Client: The target is a periplasmic protein from Neisseria bacilliformis: MNKKTALLTALVLAASVHAAQAKDIKIQENSAGLPAPLTQNLANTAVSMGVQEPLTIKKSGEGVSISGSNATRCNIKLNDGKIAGVSCK

The starting nanobody, numbered sequentially rather than by an antibody scheme, is: QVQLVESGGGLVQAGGSLRLSCAASGFTDRILIMAWYRQAPGKEREWVAAINAGVGSTKYADSVKGRFTISRDNAKNTVYLQMNSLKPEDTAVYYCYVGALDPYWGQGTQVTVSA

Co-folded model of the target and the binder:
Amino acid sequence: MNKKTALLTALVLAASVHAAQAKDIKIQENSAGLPAPLTQNLANTAVSMGVQEPLTIKKSGEGVSISGSNATRCNIKLNDGKIAGVSCK
Amino acid sequence: QVQLVESGGGLVQAGGSLRLSCAASGFTDRILIMAWYRQAPGKEREWVAAINAGVGSTKYADSVKGRFTISRDNAKNTVYLQMNSLKPEDTAVYYCYVGALDPYWGQGTQVTVSA
């Protein structure tokens, strides 16, 4: 059968590596004190809901509040260091 | 493995409509956000619309509000972008985005709006 599919998957991974550098989201303020991998996930989540960089990340209750250069703001709830809910206005 | 498959792009006259689809498969983590971005020639990729995969709330870029509608079929893990009243400035490659633990991008589908 067509083993070219596996090779094409490898080529797609090379393109995905190029896209991974877009994860460097500008954060101008981060007072939440969370581990770097979680901070990246929080930033990606907020940007994907329309918060524009640069971001401000602040601790808020059981999670964080994230805002940026536009009016959109997100509250993200955390449970055991994982995202439990997203609410953006 | 994670796959995002976009469809529904094409050539359409100004004032027309198109419906984009993005079928998501292979996710082992919970999907949090589904969104659409676009990139016009010579411009940076820009955010267009998003839907919260949990509560279903939606957000739109100002340039598309009232003309575009994002929606989701939870049973099929498919997100849609209904594009109405299309303008030449909507011409771009449209990319599906899915946010789970990590971000994932589709291959893009071309939308061309002629005068």
């Amino acid at each position: 059968m067509n083993k070219k599919t596996a090779l094409l998957t490898a080529l797609v991974l090379a393109a995905s590596v190029h896209a991974a550098q877009a994860k460097d989201i500008k954060i101008q303020e981060n007072s939440a004190g969370l581990p770097a991998p979680l901070t990246q996930n929080l930033a990606n989540t907020a940007v994907s809901m329309g918060v524009q960089e640069p971001l401000t990340i602040k601790k808020s209750g059981e999670g964080v509040s994230i805002s940026g250069s536009n009016a959109t703001r997100c509250n993200i709830k955390l449970n055991d260091g994982k995202i439990a809910g997203v609410s953006c206005k | 493995q994670v796959q995002l498959v976009e469809s529904g792009g094409g050539l359409v006259q100004a004032g027309g409509s198109l419906r984009l689809s993005c079928a998501a498969s292979g996710f082992t983590d919970r999907i949090l956000i589904m969104a659409w971005y676009r990139q016009a020639p010579g411009k940076e990729r820009e955010w267009v619309a998003a839907i919260n995969a949990g509560v279903g709330s939606t957000k739109y870029a100002d340039s598309v509000k009232g003309r575009f509608t994002i929606s989701r079929d939870n049973a099929k893990n498919t997100v849609y972008l209904q594009m109405n009243s299309l303008k030449p400035e909507d011409t771009a490659v449209y990319y599906c985005y899915v946010g789970a633990l990590d971000p994932y991008w589709g291959q893009g589908t071309q939308v061309t709006v002629s005068a």

Consultant: Every structure and outcome here is a prediction, with nothing measured.

Client: What do the binder substitutions R30->L and A50->I do together?

Consultant: The modelled interaction gets much weaker. Originally, R30 in CDR1 hydrogen-bonds to the backbone of target I83, and A50 in CDR2 rests against target M49. The variant has no reliable pose, and neither substitution can be blamed alone.

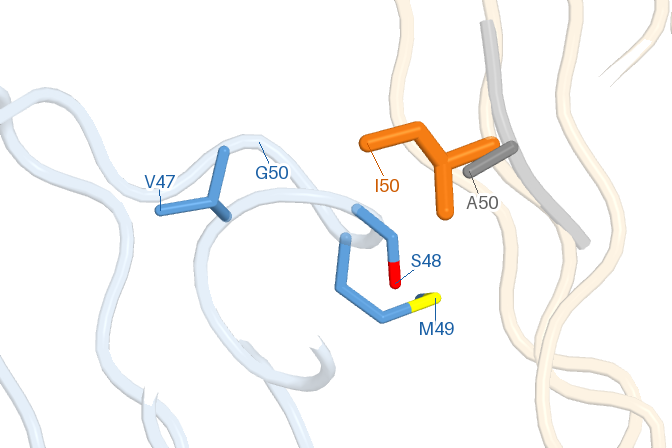
A50->I overlaid on the earlier pose near target V47 to G50, with the old side chain gray, the new orange and target residues blue. Throughout, dashed lines are the polar contacts of just the one model drawn; some don't hold up in repeat predictions, and the text doesn't count them.

Client: And L32->M in CDR1?

Consultant: The predicted interaction weakens. L32 lies against target I83, whereas methionine leaves the binder's placement uncertain. A branched side chain may fit there better than a flexible one.

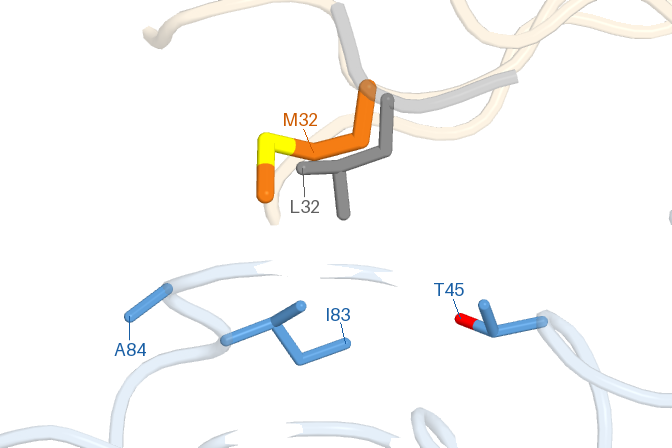
L32->M near target T45, I83 and A84.

Client: What about reversing a charge in CDR2 with K59->E?

Consultant: That makes the modelled interaction much weaker. K59 hydrogen-bonds to the backbone of target K89, and no dependable pose emerges with glutamate. An acid might seem suited to a nearby lysine, but it cannot donate a hydrogen bond to a backbone carbonyl.

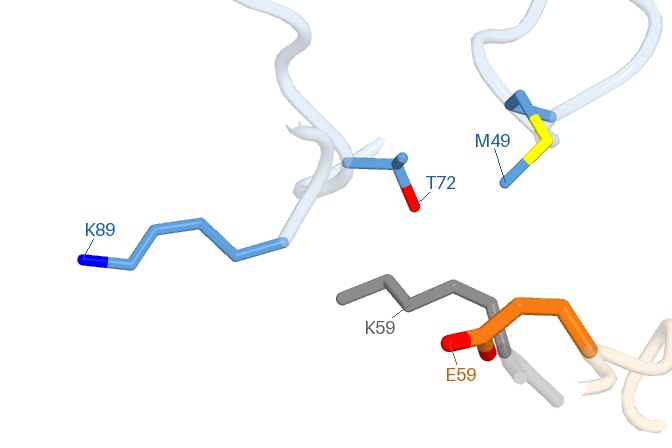
K59->E near target M49, T72 and K89.

Client: How does A50->S fare?

Consultant: The predicted interaction is far weaker, with no convincing pose. Serine adds only a hydroxyl, so the spot against target M49 probably tolerates polarity or extra size poorly.

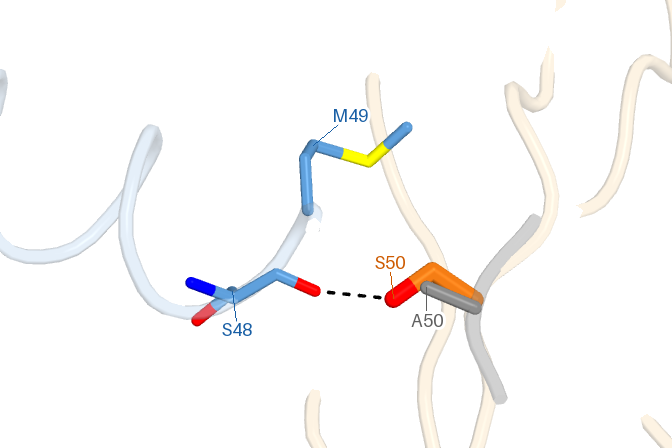
A50->S beside target S48 and M49.

Client: What happens with P103->Y in CDR3?

Consultant: The modelled interaction gets much stronger, and this variant replaces the start as the incumbent. Proline only grazes target N44. Tyrosine lies against target N41 and N44 and hydrogen-bonds to Q40 and N44, so a ring with a polar tip seems to suit these helical amides.

Elsewhere, binder Y37 gains a hydrogen bond to the target's S48 backbone, and the backbone of binder L101 gains one to N41. Binder I33 trades target S48 for V86, while R30 loses its bond to I83.

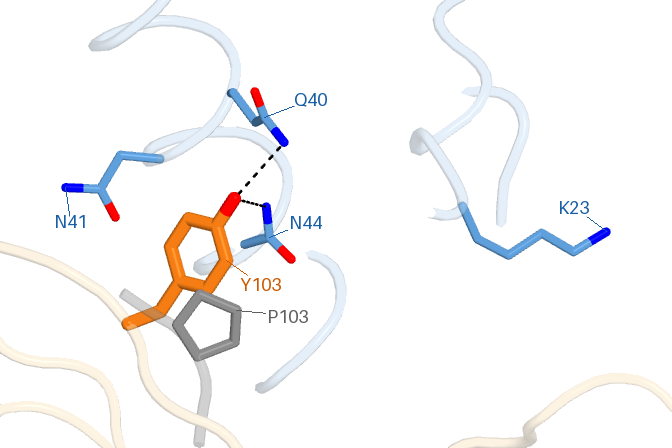
P103->Y with target K23, Q40, N41 and N44.

Client: What does K59->E do in this background?

Consultant: It greatly weakens the predicted interaction. Here K59 lies along target T72, C88 and K89, and glutamate again gives no trustworthy pose. Lysine's long carbon chain may matter as well as its amine.

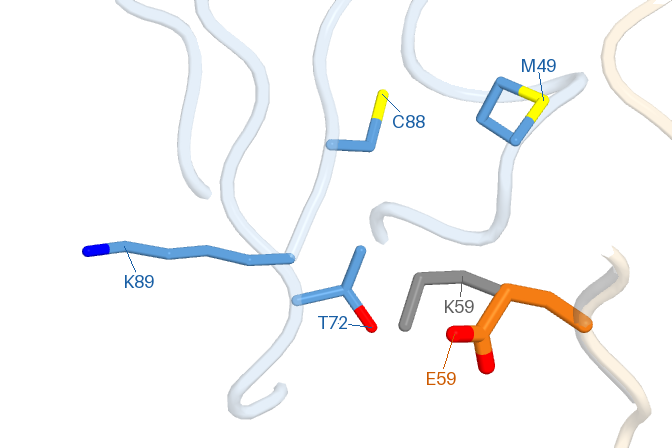
K59->E overlaid on the earlier pose near target M49, T72, C88 and K89.

Client: And A50->K?

Consultant: A much weaker modelled interaction results, without a settled pose. A long, charged side chain presumably cannot fit where alanine's methyl meets target M49.

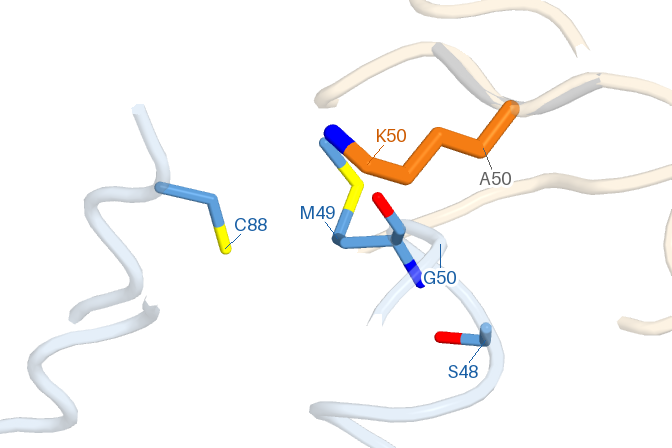
A50->K overlaid on the earlier pose near target S48, M49, G50 and C88.

Client: What comes of L101->T in CDR3?

Consultant: The predicted interaction gets stronger, so T101 joins Y103 in the incumbent. Threonine keeps the backbone hydrogen bond to target N41 but gives up leucine's contact with K82. The benefit may be indirect: binder L32 now reaches target A84 and V86, and binder Y37 adds a bond to the S48 side chain.

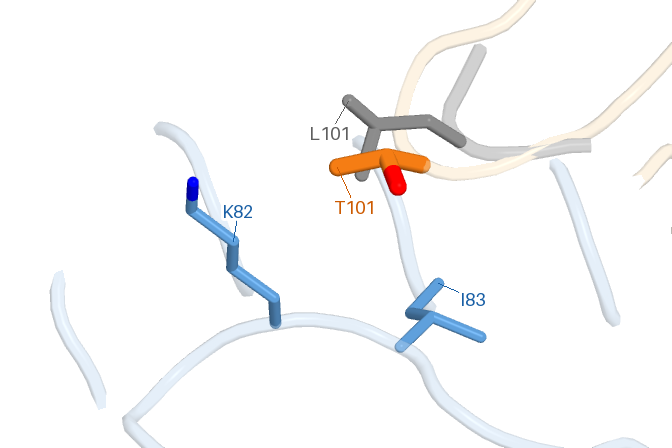
L101->T beside target K82 and I83.

Client: How about Y103->K?

Consultant: The modelled interaction becomes weaker. Lysine touches target N44 but makes neither of tyrosine's hydrogen bonds. The binder shifts, taking L32 off target A84 and V86 and breaking Y37's bond to the S48 backbone.

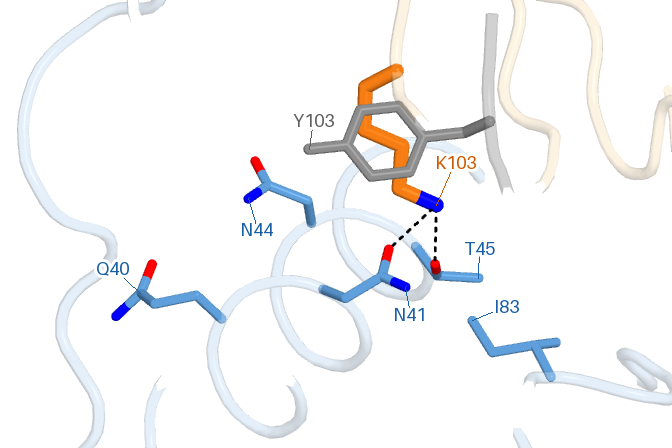
Y103->K with target Q40, N41, N44, T45 and I83.

Client: And Y103->L?

Consultant: The predicted interaction weakens sharply. Leucine still covers target N41 and N44, but its side chain cannot hydrogen-bond. Binder Y37 also loses its bond to the target's S48 side chain, and T101 its bond to N41. Nonpolar contact alone appears insufficient.

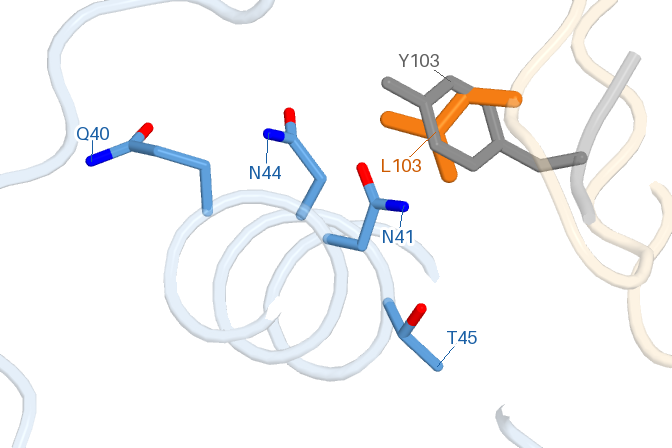
Y103->L with target Q40, N41, N44 and T45.

Client: What if I33->L in CDR1 accompanies Y103->H?

Consultant: Together they weaken the modelled interaction. Leucine keeps isoleucine's contacts with target T45 and M49 but exchanges V86 for S48. Histidine stays against N41 and N44, yet hydrogen-bonds to N41 instead of Q40 and N44. The pose moves too, and the two effects cannot be separated.

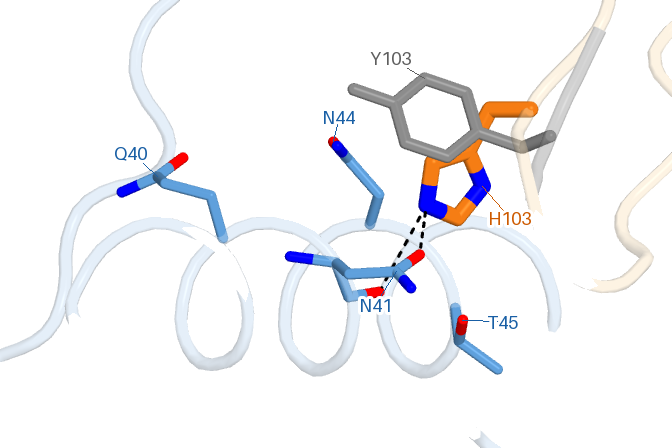
Y103->H with target Q40, N41, N44 and T45.

Client: What does Y103->R give?

Consultant: A far weaker predicted interaction. Arginine touches target N44 and hydrogen-bonds to N41, but loses tyrosine's bonds to Q40 and N44. As the binder shifts, its L32 and I33 both leave target V86. The choice of hydrogen-bond partner seems to matter.

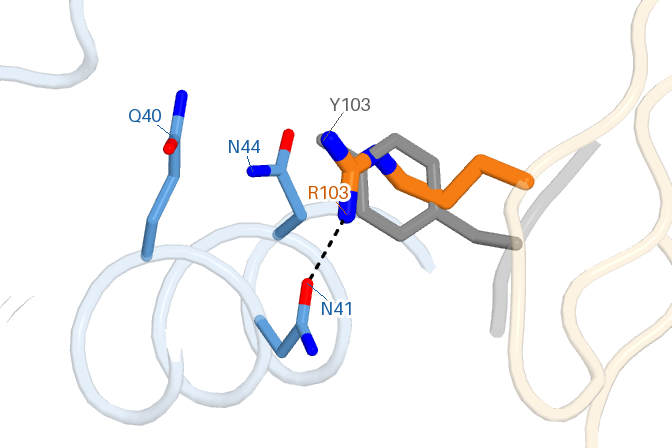
Y103->R with target Q40, N41 and N44.

Client: And D102->R with Y103->F, both in CDR3?

Consultant: The modelled interaction gets weaker. D102 only brushes target N41, and arginine finds no lasting partner. Phenylalanine keeps the ring against N41 and N44 without the hydrogen bonds, and the pose shifts. This suggests tyrosine's hydroxyl is useful, though the arginine could contribute to the loss.

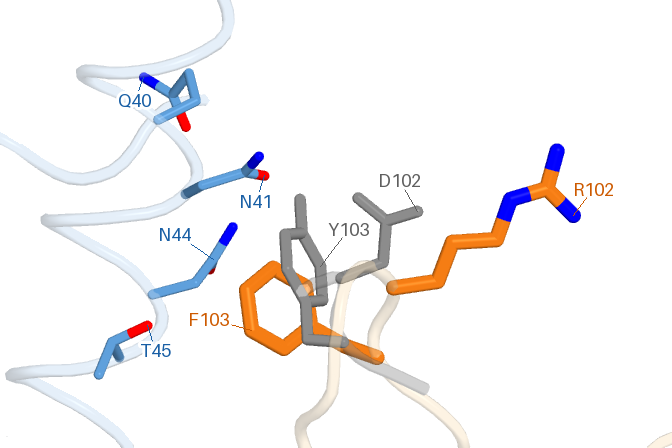
Y103->F and D102->R near target Q40, N41, N44 and T45.

Client: How does Y103->W compare?

Consultant: The predicted interaction is much weaker. Tryptophan covers target Q40, N41 and N44 but hydrogen-bonds to none, and binder L32 slips off target A84 and V86 as the pose changes. A larger ring apparently cannot replace those bonds.

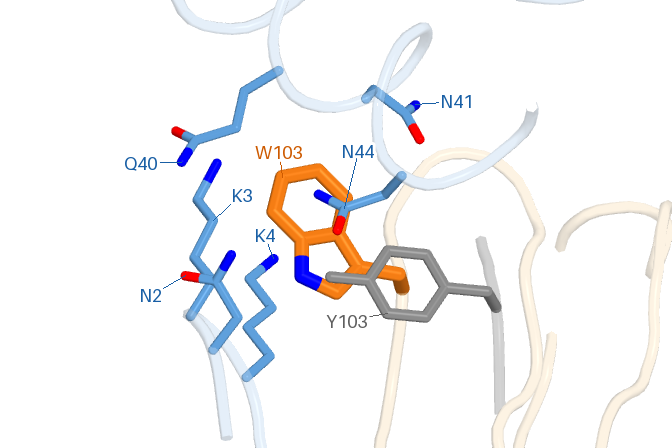
Y103->W with target N2, K3, K4, Q40, N41 and N44.

Client: What about A50->N plus D102->L?

Consultant: The pair makes the modelled interaction far weaker, leaving no credible pose. Crowding at target M49 would fit the other position 50 results, and D102 has only its faint contact with N41 to lose, but neither substitution is isolated here.

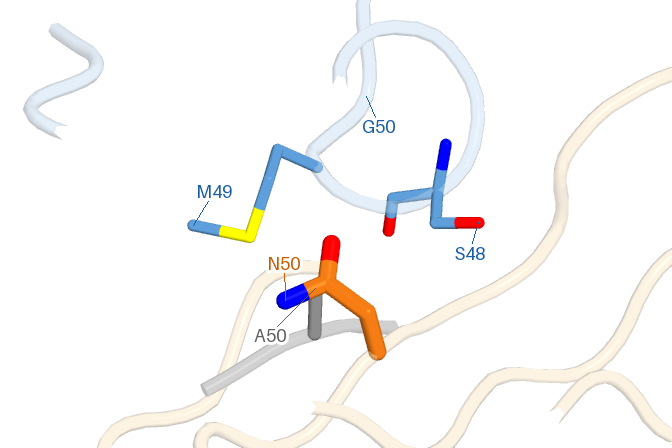
A50->N near target S48, M49 and G50.

Client: What happens when R30->P is combined with T101->Q?

Consultant: The predicted interaction strengthens, and both enter the incumbent. R30, by now hydrogen-bonded to the target's A84 backbone, gives way to a proline with no persistent contact. Glutamine keeps threonine's backbone bond to target N41, and also lies against K82 and I83 and hydrogen-bonds to the I83 backbone.

Binder Y97 gains a bond to the target's N44 backbone, while L32 leaves A84 and V86, and I33 leaves V86. Glutamine's reach to the strand is a plausible cause, but the credit belongs to the pair.

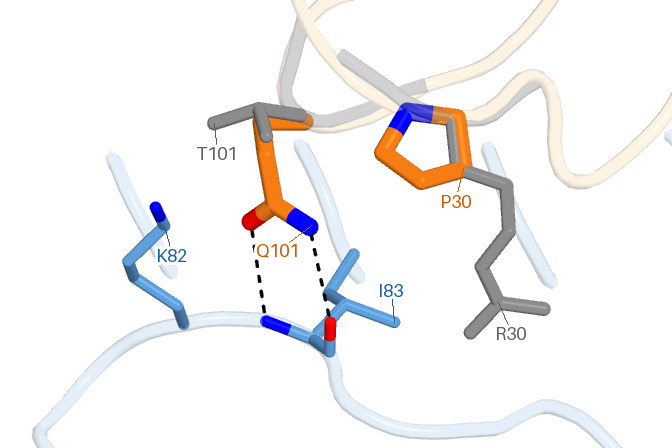
T101->Q and R30->P near target K82 and I83, with the old binder overlaid on the new pose.

Client: And D102->L alone?

Consultant: The modelled interaction is essentially unchanged, so the incumbent keeps D102. Both side chains merely skim target N41, which probably explains why swapping an acid for a hydrocarbon matters so little.

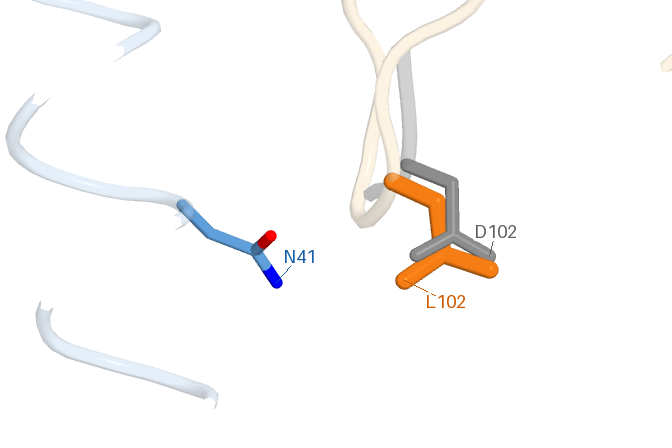
D102->L beside target N41.

Client: What does N52->G do in CDR2?

Consultant: The predicted interaction gets weaker. Asparagine hydrogen-bonds to the backbone of target V86, whereas glycine hardly reaches M49, and the binder shifts. That bond likely helps hold CDR2 against the strand.

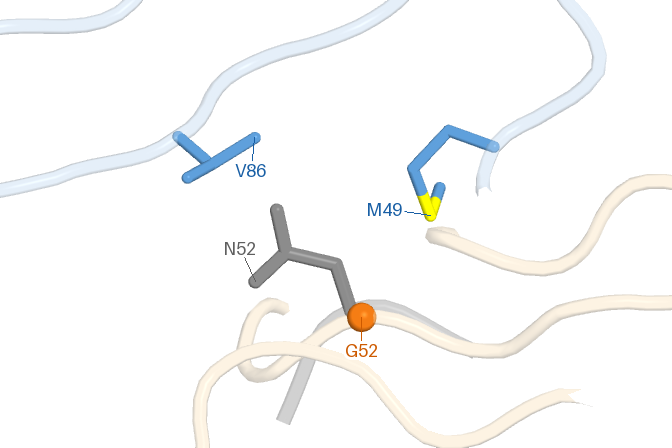
N52->G with target M49 and V86.

Client: Which design comes out best overall?

Consultant: The one carrying R30->P, L101->Q and P103->Y. Its modelled interaction is much stronger than the start's, and its interface is confidently predicted: QVQLVESGGGLVQAGGSLRLSCAASGFTDPILIMAWYRQAPGKEREWVAAINAGVGSTKYADSVKGRFTISRDNAKNTVYLQMNSLKPEDTAVYYCYVGAQDYYWGQGTQVTVSA

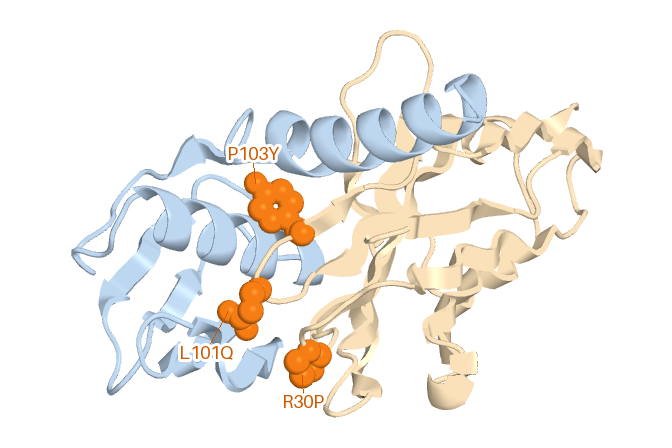
The whole final complex, target pale blue and binder pale orange, with side chains that differ from the start as orange spheres.

Client: What does this target want from a binder?

Consultant: Along the target helix, the predictions favor tyrosine at binder position 103, combining ring contact with hydrogen bonding. In the final model it lies against target N41 and N44, bonds to N44, and also engages A20 and Q21. Around target M49, they favor a small nonpolar alanine at 50, with binder I33 and W47 also in contact. Binder Y37, W47 and Y97 hydrogen-bond to the target backbone at S48 or N44, though none was varied.

Along the target strand, they favor leucine at 32 against I83, asparagine at 52 bonding to the V86 backbone, and lysine at 59 against T72 and K89. Glutamine at 101, alongside proline at 30, bridges target N41 and I83. Position 102 tolerates aspartate or leucine.

They disfavor larger or polar residues at 50, glutamate at 59, methionine at 32, glycine at 52, and replacements for Y103 that sacrifice its hydrogen bond to target N44.